A histidine near the C terminus of the large ribosomal subunit protein uL23 from Syntrophus aciditrophicus was the most distinctive residue of the site studied here, offering both a flat ring for packing and nitrogen atoms for hydrogen bonding. The binder was an antibody Fv, altered one substitution at a time, and each design was compared with the best so far, termed the baseline. All structures and binding outcomes came from computation rather than experiment.

Target sequence: MTELHQIVKRMLVTEKSTLEKDEKNKYYFEVDRRANKIEIRKAVERLLKVTVDDVHVINIKGKKKRTGRIIGKRRDWKKAVVTLAQGNTIDIYHGV

Starting Fv: VH: EVKLQQSGAELARPGTSVKLSCKASGYIFNISAMQWIKQRPGQGLEWIGAVVPYKGKTRFSQKFKGKATLTADKSSSTAYMQLSSLSSEDSAVYFCARQALSTGKEKKYIFDYWGQGTSVTVSA VL: DIVMTQSQKFMSTSIGDRVSITCKASQNVDGQVAWYQQKPGQSPKLLIYSATKRHTGVPDRFIGSESGTDFTLTISNMQSEDLADYFCQQANRYPSAFGAGTKLELK

Folding the sequences together gives this model.
């Protein structure tokens, strides 16, 4: 069984995602690139103990990266936009 | 399952520094603040401070400002506490603890998972 | 800063008894008090949050209550495994604070 935190890796927090969190209760995550919407919903609901209304996934191409004389490509990754049910939020500010 | 694995015991001389680690697994590291708590032998729990992994922001008990430095490495899911200018008063067990996940409108500053503790002994 | 006072450092009790451990907050904390159990050589374990709610897996005999700034952890029908140190915590805001702890001992 795939570990749930391997499906949902981290929350993505930007100025845009913060606005959508506040206005539309939408949260952005980096997820395993092989995970489907159903797996992502289950992982978010179990890991964060919230109710999910909707999951939307976006495949992101990795950017090229130069390290000295070697040119590599950063790995492709998957972004999930997760809409939480009314009354469900995730607080990452912690009063800090 | 959530696990916080702390680094091994430290024996140090006065005036030196030590850096303790707390490796987290089983949850999404950047969504919970990591707490640090001191317990001297036979005494109670003292809150040292917290680090928020997302941006590395910290809060400290006034007593520990200048004594403790808190950092987090998101790529390894590891939190660190450095203690500087060690004295015998710093001999204690140090715990890391995860702040419980906040859901709904209620905020919780409670610690639902704790590391096993790291003993620091400062002696001449 | 908020101070949490546990005035009883030690309490003697017997198996099967009802035991109450008290904790007083120096300011209003909106019921945001947690209780932790710590056995020798172990890390603390969360028992109660929000003054009255039991954490997952905590036996029904652990009962949290509140009145204003006074908070109580009650153990109904004390068991041998309940012999431990108990700490209250102010969980309303930073900076966080713990009480000094209360140790339960057998008579």
């Amino acid at each position: 069984m795939t570990e749930l935190h391997q499906i949902v890796k981290r929350m993505l927090v930007t100025e845009k995602s913060t606005l959508e969190k506040d206005e539309k209760n939408k949260y952005y995550f980096e997820v395993d690139r092989r995970a489907n919407k159903i797996e992502i919903r289950k992982a978010v609901e179990r890991l964060l103990k919230v109710t999910v209304d909707d999951v939307h996934v976006i495949n992101i191409k990795g950017k090229k990266k130069r390290t000295g004389r070697i040119i590599g490509k950063r790995r492709d990754w998957k972004k999930a936009v997760v809409t939480l049910a009314q009354g469900n939020t995730i607080d990452i500010y912690h009063g800090v | 399952e959530v696990k916080l694995q702390q680094s091994g015991a430290e024996l140090a001389r006065p005036g030196t520094s030590v850096k303790l680690s707390c490796k987290a697994s089983g949850y999404i590291f950047n969504i919970s603040a990591m707490q640090w708590i001191k317990q001297r032998p036979g005494q109670g729990l003292e809150w040292i401070g917290a680090v928020v992994p997302y941006k590395g922001k910290t809060r400290f008990s006034q007593k520990f400002k200048g004594k403790a430095t808190l950092t987090a490495d998101k790529s390894s899911s590891t939190a660190y506490m450095q203690l500087s200018s060690l004295s015998s008063e710093d001999s204690a067990v140090y715990f890391c603890a995860r702040q419980a996940l906040s859901t709904g409108k209620e905020k919780k500053y409670i610690f639902d998972y704790w590391g096993q503790g790291t003993s620091v002994t400062v002696s001449a | 800063d908020i101070v949490m006072t546990q005035s009883q450092k030690f309490m003697s009790t017997s198996i099967g008894d009802r035991v109450s451990i008290t904790c007083k907050a120096s300011q209003n904390v909106d019921g945001q008090v947690a209780w932790y159990q710590q056995k020798p050589g172990q890390s603390p374990k969360l028992l109660i949050y929000s003054a009255t709610k039991r954490h997952t897996g905590v036996p029904d005999r652990f009962i949290g209550s509140e009145s204003g700034t006074d908070f109580t952890l009650t153990i109904s029908n004390m068991q041998s495994e309940d012999l431990a140190d108990y700490f209250c915590q102010q969980a309303n805001r930073y900076p966080s604070a713990f009480g000094a702890g209360t140790k339960l001992e057998l008579k």

Numbering runs sequentially along each chain. The prefixes H: and L: mark the antibody's heavy and light chains, and unprefixed residues belong to the target.

In the starting model, H:Ala33, H:Val52, H:Gln99 and H:Tyr109 gathered around His94, while CDR-H2 and L:Tyr94 met the terminal Val96. CDR-H1 also lay against Val8, Arg10, Met11 and the helical residues Leu47 and Leu48.

## Design 1: H:I110G

Following H:I110G, predicted binding to the target was enhanced, and this design became the baseline. Neither isoleucine nor glycine at this CDR-H3 position made steady contact with the target. Elsewhere, H:Pro53 gained packing against Ile92 and His94, while H:Ile31 moved from Ile92 to Ile90 and lost its backbone hydrogen bond to His94. The benefit was presumably indirect, perhaps because glycine let the loop settle differently.

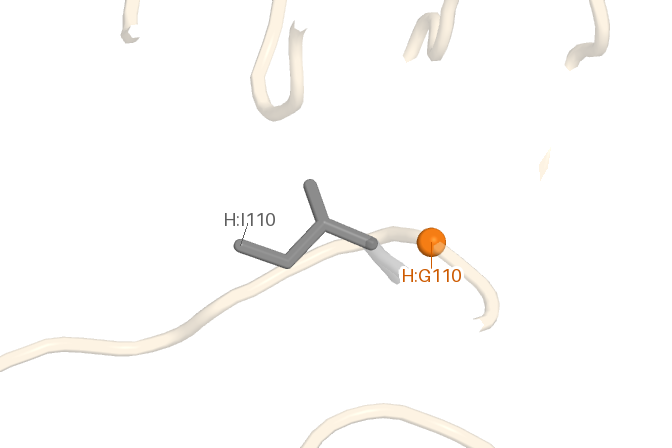
Close-up of H:I110G, with the old side chain in gray and the new residue in orange; target residues, blue in these close-ups, are too distant to be drawn here. Dashes in these pictures mark polar contacts in a single prediction; only those that persist from model to model count as bonds in the text.

## Design 2: H:T103Y

Carrying H:T103Y, the binder was impaired in predicted binding relative to the baseline. The CDR-H3 threonine had hydrogen-bonded to the backbone of Leu48 and packed against Val50. Tyrosine lay against Leu48 and Lys49 but made no such bond, which suggested that a short hydroxyl side chain suited this spot better than a long aromatic one.

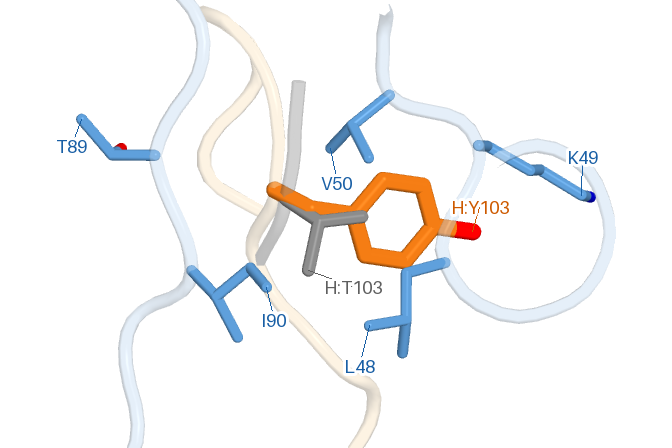
Close-up of H:T103Y with Leu48, Lys49, Val50, Thr89 and Ile90.

## Design 3: H:R59D

As a result of H:R59D, computed affinity decreased. The CDR-H2 arginine had rested against Val96, whereas aspartate made no steady target contact. The shorter side chain probably could not reach the valine, and its negative charge may have been unwelcome near the end of the target chain.

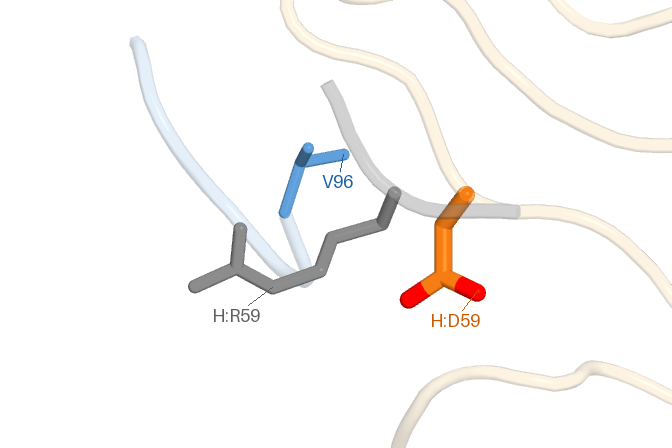
Close-up of H:R59D with Val96.

## Design 4: H:Y54F

With H:Y54F, the modelled complex appeared less stable than the baseline. This CDR-H2 tyrosine had packed against Thr18, Ile92 and Tyr93 and shared a backbone-to-backbone hydrogen bond with Ile92. Phenylalanine kept Tyr93 and reached Val13, but lost the rest. Because the missing bond belonged to the backbone, the hydroxyl may have mattered by positioning the ring and its loop.

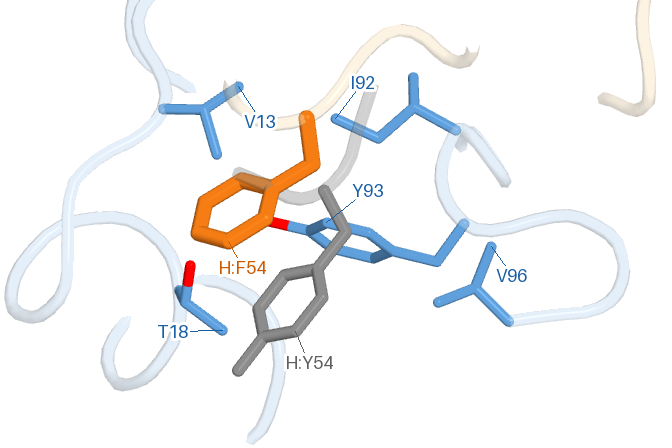
Close-up of H:Y54F with Val13, Thr18, Ile92, Tyr93 and Val96.

## Design 5: H:N30D

H:N30D left the Fv a weaker predicted binder. Like asparagine, aspartate at this CDR-H1 position packed against Met11 and hydrogen-bonded to its backbone, and it added contact with Arg10. These local contacts did not explain the decline, although H:Val52 and H:Pro53 both lost their packing on His94.

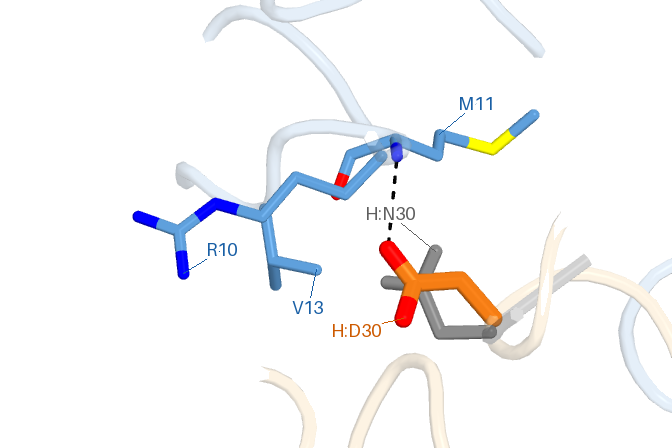
Close-up of H:N30D with Arg10, Met11 and Val13.

## Design 6: H:I28W

The computed verdict on H:I28W was strongly detrimental. The CDR-H1 isoleucine had nestled among Val8, Arg10, Phe29, Leu47 and Leu48. Tryptophan retained these neighbours and added packing and hydrogen bonds with His5 and the backbone of Lys9. Further along the loop, however, H:Asn30 lost its packing on Met11, and H:Ile31 traded Leu48 and Ile90 for Ile92. The bulky indole may have gained its contacts by displacing the rest of CDR-H1.

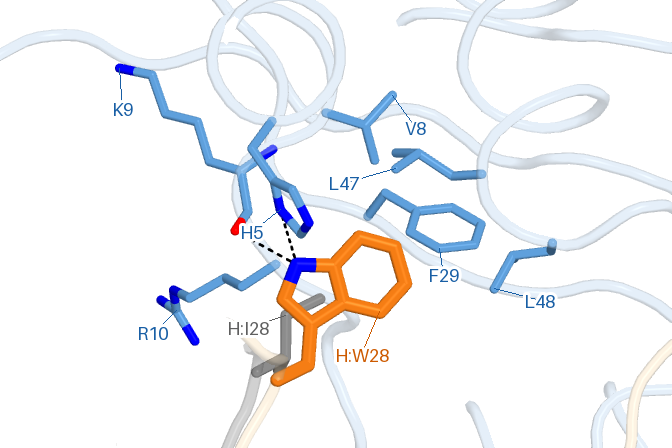
Close-up of H:I28W with His5, Val8, Lys9, Arg10, Phe29, Leu47 and Leu48, the old binder laid onto the new pose.

## Design 7: H:I28V

Following H:I28V, predicted binding was essentially unaltered, and the baseline kept its isoleucine. Valine still packed against Val8 and Arg10 but no longer reached Phe29, Leu47 or Leu48. A compact, branched hydrophobic side chain thus seemed sufficient, even without filling the whole patch.

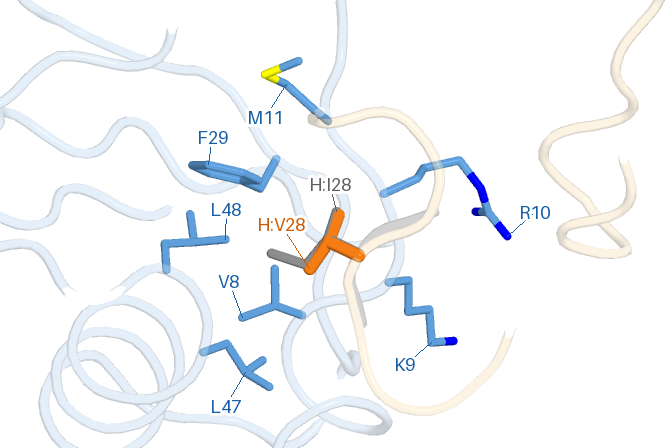
Close-up of H:I28V with Val8, Arg10, Phe29, Leu47 and Leu48 among the target residues drawn.

## Design 8: H:A33T

Carrying H:A33T, the binder was predicted to bind less well than the baseline. The CDR-H1 alanine had packed against His94 and hydrogen-bonded to it through its own backbone. Threonine only grazed Ile92, Tyr93, His94 and Val96. Its branched side chain plausibly prevented the close approach that a methyl group allowed.

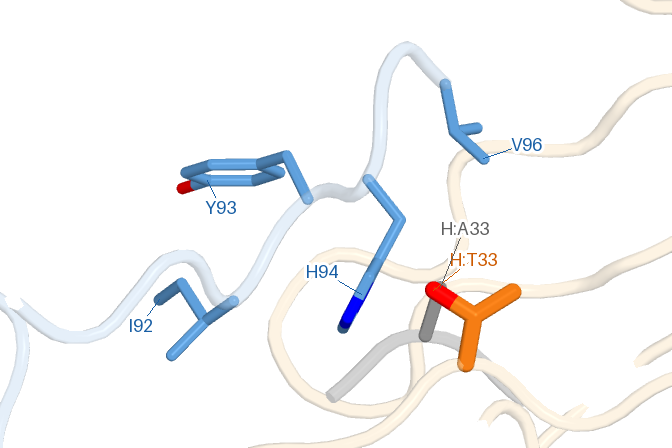
Close-up of H:A33T with Ile92, Tyr93, His94 and Val96.

## Design 9: H:I31V

With H:I31V, computed affinity held, and the baseline was retained. Valine preserved this CDR-H1 position's packing against Met11 and Leu48 and gave up only Ile90. That contact appeared dispensable while an aliphatic side chain still covered the methionine and leucine.

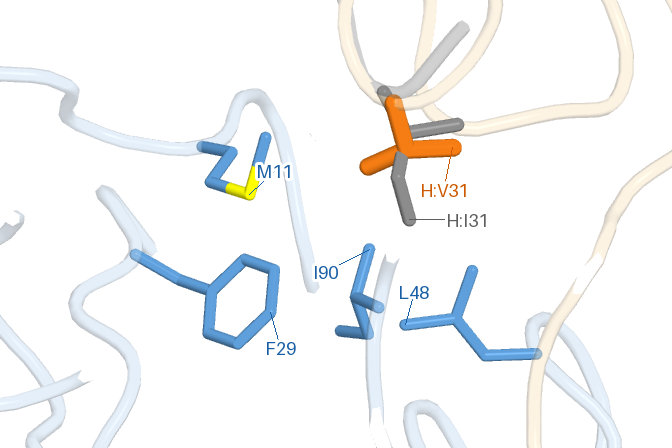
Close-up of H:I31V with Met11, Phe29, Leu48 and Ile90.

## Design 10: H:N30G

Carrying H:N30G, the complex appeared less stable in the model than the baseline. Glycine lost both the packing on Met11 and the hydrogen bond to its backbone, and merely brushed Ile92. H:Ala33 and H:Val52 also ceased to pack on His94. As with aspartate, replacing the asparagine seemed to unsettle the interface beyond its immediate neighbours.

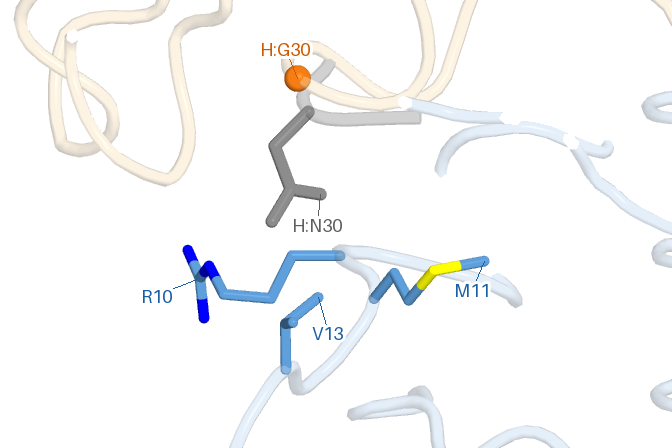
Close-up of H:N30G with Arg10, Met11 and Val13.

## Design 11: H:I28P

H:I28P made the Fv a weaker binder in the prediction. Proline touched Arg10 and Leu47 but lost Val8, Phe29 and Leu48. Since valine had shed contacts without penalty, smaller size alone was an unlikely cause. The loss of Val8, or the constraint that proline places on the backbone, may have made the difference.

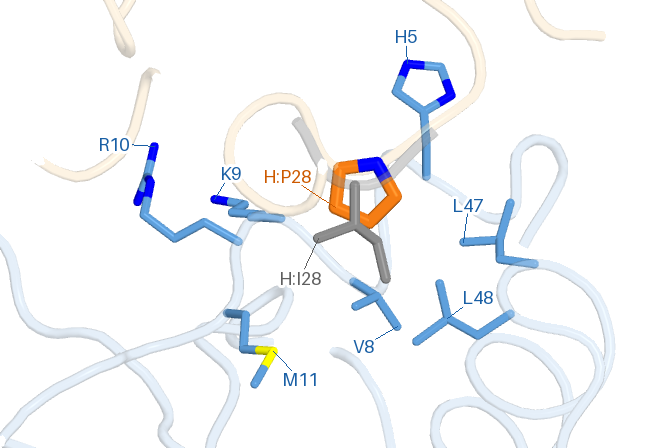
Close-up of H:I28P with Val8, Arg10, Leu47 and Leu48 among the target residues drawn.

## Design 12: H:K107L

The H:K107L variant was predicted to be detrimental to binding. This CDR-H3 lysine had formed a salt bridge with Asp91, whereas leucine packed against His94 instead. The new hydrophobic contact apparently did not compensate for the lost charge pair, although H:Ala33 also lost its packing on the histidine.

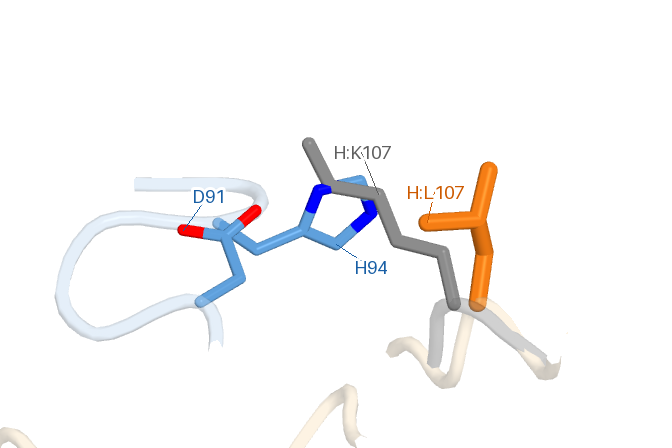
Close-up of H:K107L with Asp91 and His94.

## Design 13: H:A33P

Following H:A33P, predicted binding was reduced. Proline packed against Val96 and lost both the alanine's packing on His94 and its backbone hydrogen bond, which a residue without an amide hydrogen could not donate. Together with the threonine result, this suggested that the position needed a small side chain to stay close to the histidine.

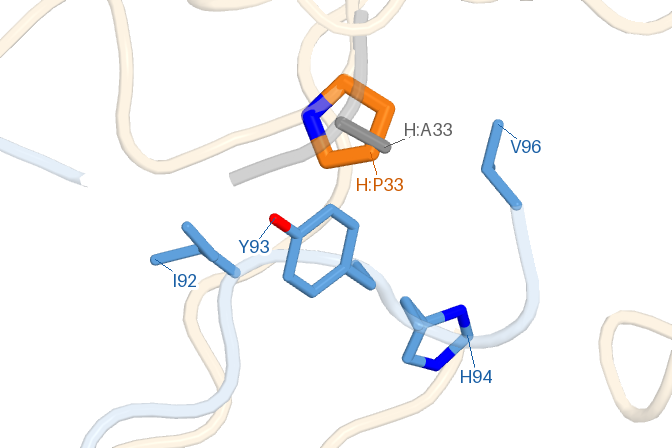
Close-up of H:A33P with Ile92, Tyr93, His94 and Val96.

## Design 14: H:F29L

Carrying H:F29L, the binder fell below the baseline in predicted binding. The CDR-H1 phenylalanine had made only glancing contact with Lys9, and leucine made no steady contact, so direct interactions explained little. The adjacent H:Ile28 lost Leu48, consistent with the aromatic ring supporting the loop from within the antibody.

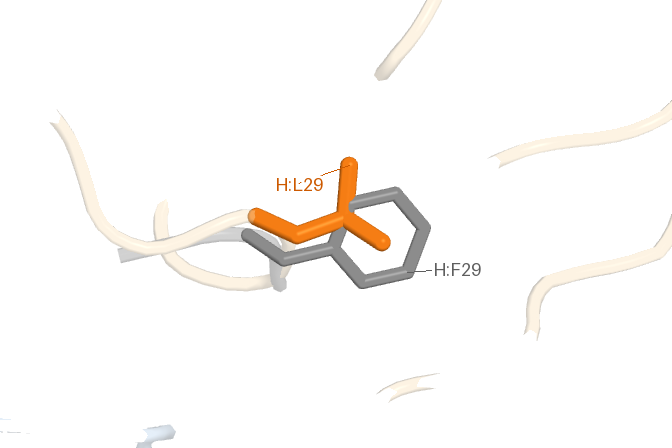
Close-up of H:F29L, with no target residue near enough to be drawn.

## Design 15: H:N30F

As a result of H:N30F, computed affinity decreased sharply. The model could not place this variant with confidence, so its contacts could not be interpreted. A large ring with no hydrogen-bonding group may have fitted poorly where asparagine had met the Met11 backbone. Charged, minimal and aromatic replacements had thus each fallen short of the neutral amide.

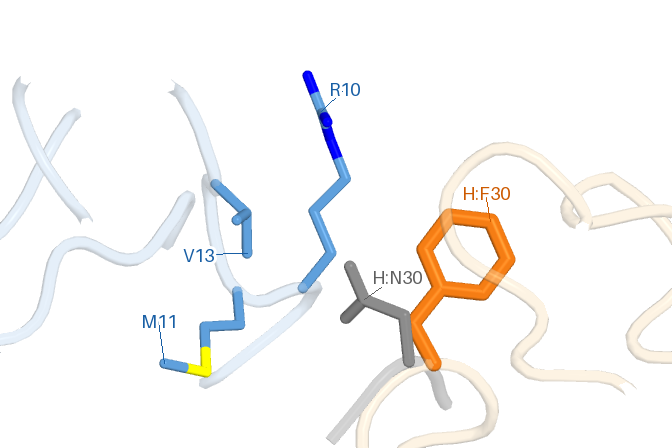
Close-up of H:N30F with Arg10, Met11 and Val13.

## Design 16: H:S32Y

With H:S32Y, the modelled complex appeared more stable than the baseline, and this design replaced it. The CDR-H1 serine had only skimmed His94, and tyrosine extended that light contact to Leu47 and Leu48. Beside it, H:Ile31 exchanged Ile90 for Ile92 and regained its backbone hydrogen bond to His94, while H:Asn30 packed against Arg10. The ring may have helped more by seating the loop than through its own contacts.

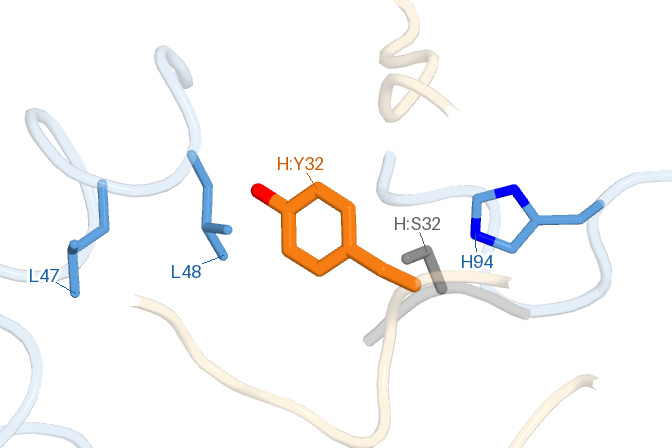
Close-up of H:S32Y with Leu47, Leu48 and His94.

## Design 17: L:Q32E

L:Q32E left the Fv a stronger predicted binder and was carried forward. Neither glutamine nor glutamate at this CDR-L1 position touched the target steadily. Elsewhere, H:Thr103 gained a hydrogen bond to the Leu48 backbone and packing on Ile90, and H:Ile28 gained Phe29, while H:Ile31, H:Tyr54 and H:Leu101 each lost packing. The new charge may have influenced the lysine-rich CDR-H3, but the contacts did not establish a mechanism.

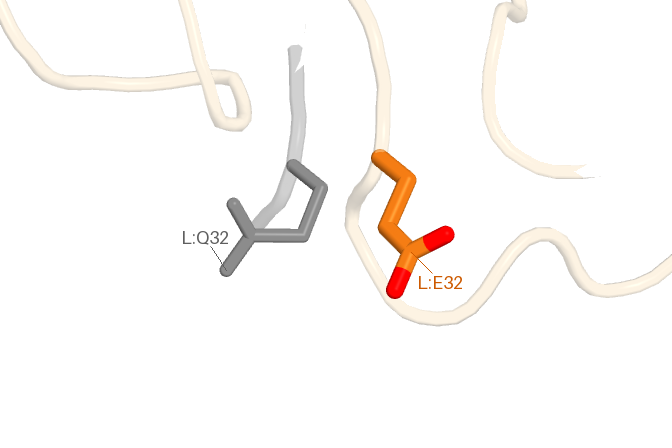
Close-up of L:Q32E, with no target residue near enough to be drawn.

## The final design and the preferences of the site

The best design combined H:I110G, H:S32Y and L:Q32E. It was predicted to bind far better than the starting Fv, and its interface was modelled with confidence. Of the substituted residues, only H:Tyr32 packed directly against the target, at Leu48.

Final Fv: VH: EVKLQQSGAELARPGTSVKLSCKASGYIFNIYAMQWIKQRPGQGLEWIGAVVPYKGKTRFSQKFKGKATLTADKSSSTAYMQLSSLSSEDSAVYFCARQALSTGKEKKYGFDYWGQGTSVTVSA VL: DIVMTQSQKFMSTSIGDRVSITCKASQNVDGEVAWYQQKPGQSPKLLIYSATKRHTGVPDRFIGSESGTDFTLTISNMQSEDLADYFCQQANRYPSAFGAGTKLELK

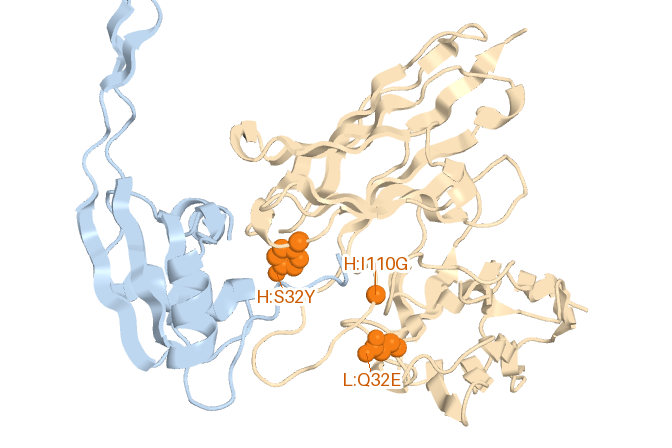
The whole final complex, with the target in pale blue, the binder in pale orange and the side chains that differ from the start as orange spheres.

The predictions favored an interface carried mainly by the heavy chain. In CDR-H1, they preferred a compact, branched hydrophobic residue at H:28 against Val8 and Arg10, and another at H:31 against Met11, with isoleucine and valine about equal at each. They also favored phenylalanine at H:29, asparagine at H:30 for the Met11 backbone, tyrosine at H:32 beside Leu48, and alanine at H:33 against His94.

In CDR-H2, the preferred residues were tyrosine at H:54 near Ile92 and the long, basic arginine at H:59 against Val96. In CDR-H3, they were threonine at H:103, bonding to the Leu48 backbone, and lysine at H:107, although its salt bridge with Asp91 was not among the final model's contacts. Glycine at H:110 and glutamate at L:32 were favored without steady target contact, so positions behind the interface also deserved attention.

The predictions argued most strongly against large aromatic residues at H:28 and H:30. They also disfavored proline at H:28 or H:33, added bulk at H:33 or H:103, glycine at H:30, aspartate at H:30 or H:59, and removal of the H:54 hydroxyl. Extra contacts alone did not ensure better predicted binding, and the site appeared to prefer side chains that kept CDR-H1 closely seated between Met11 and His94.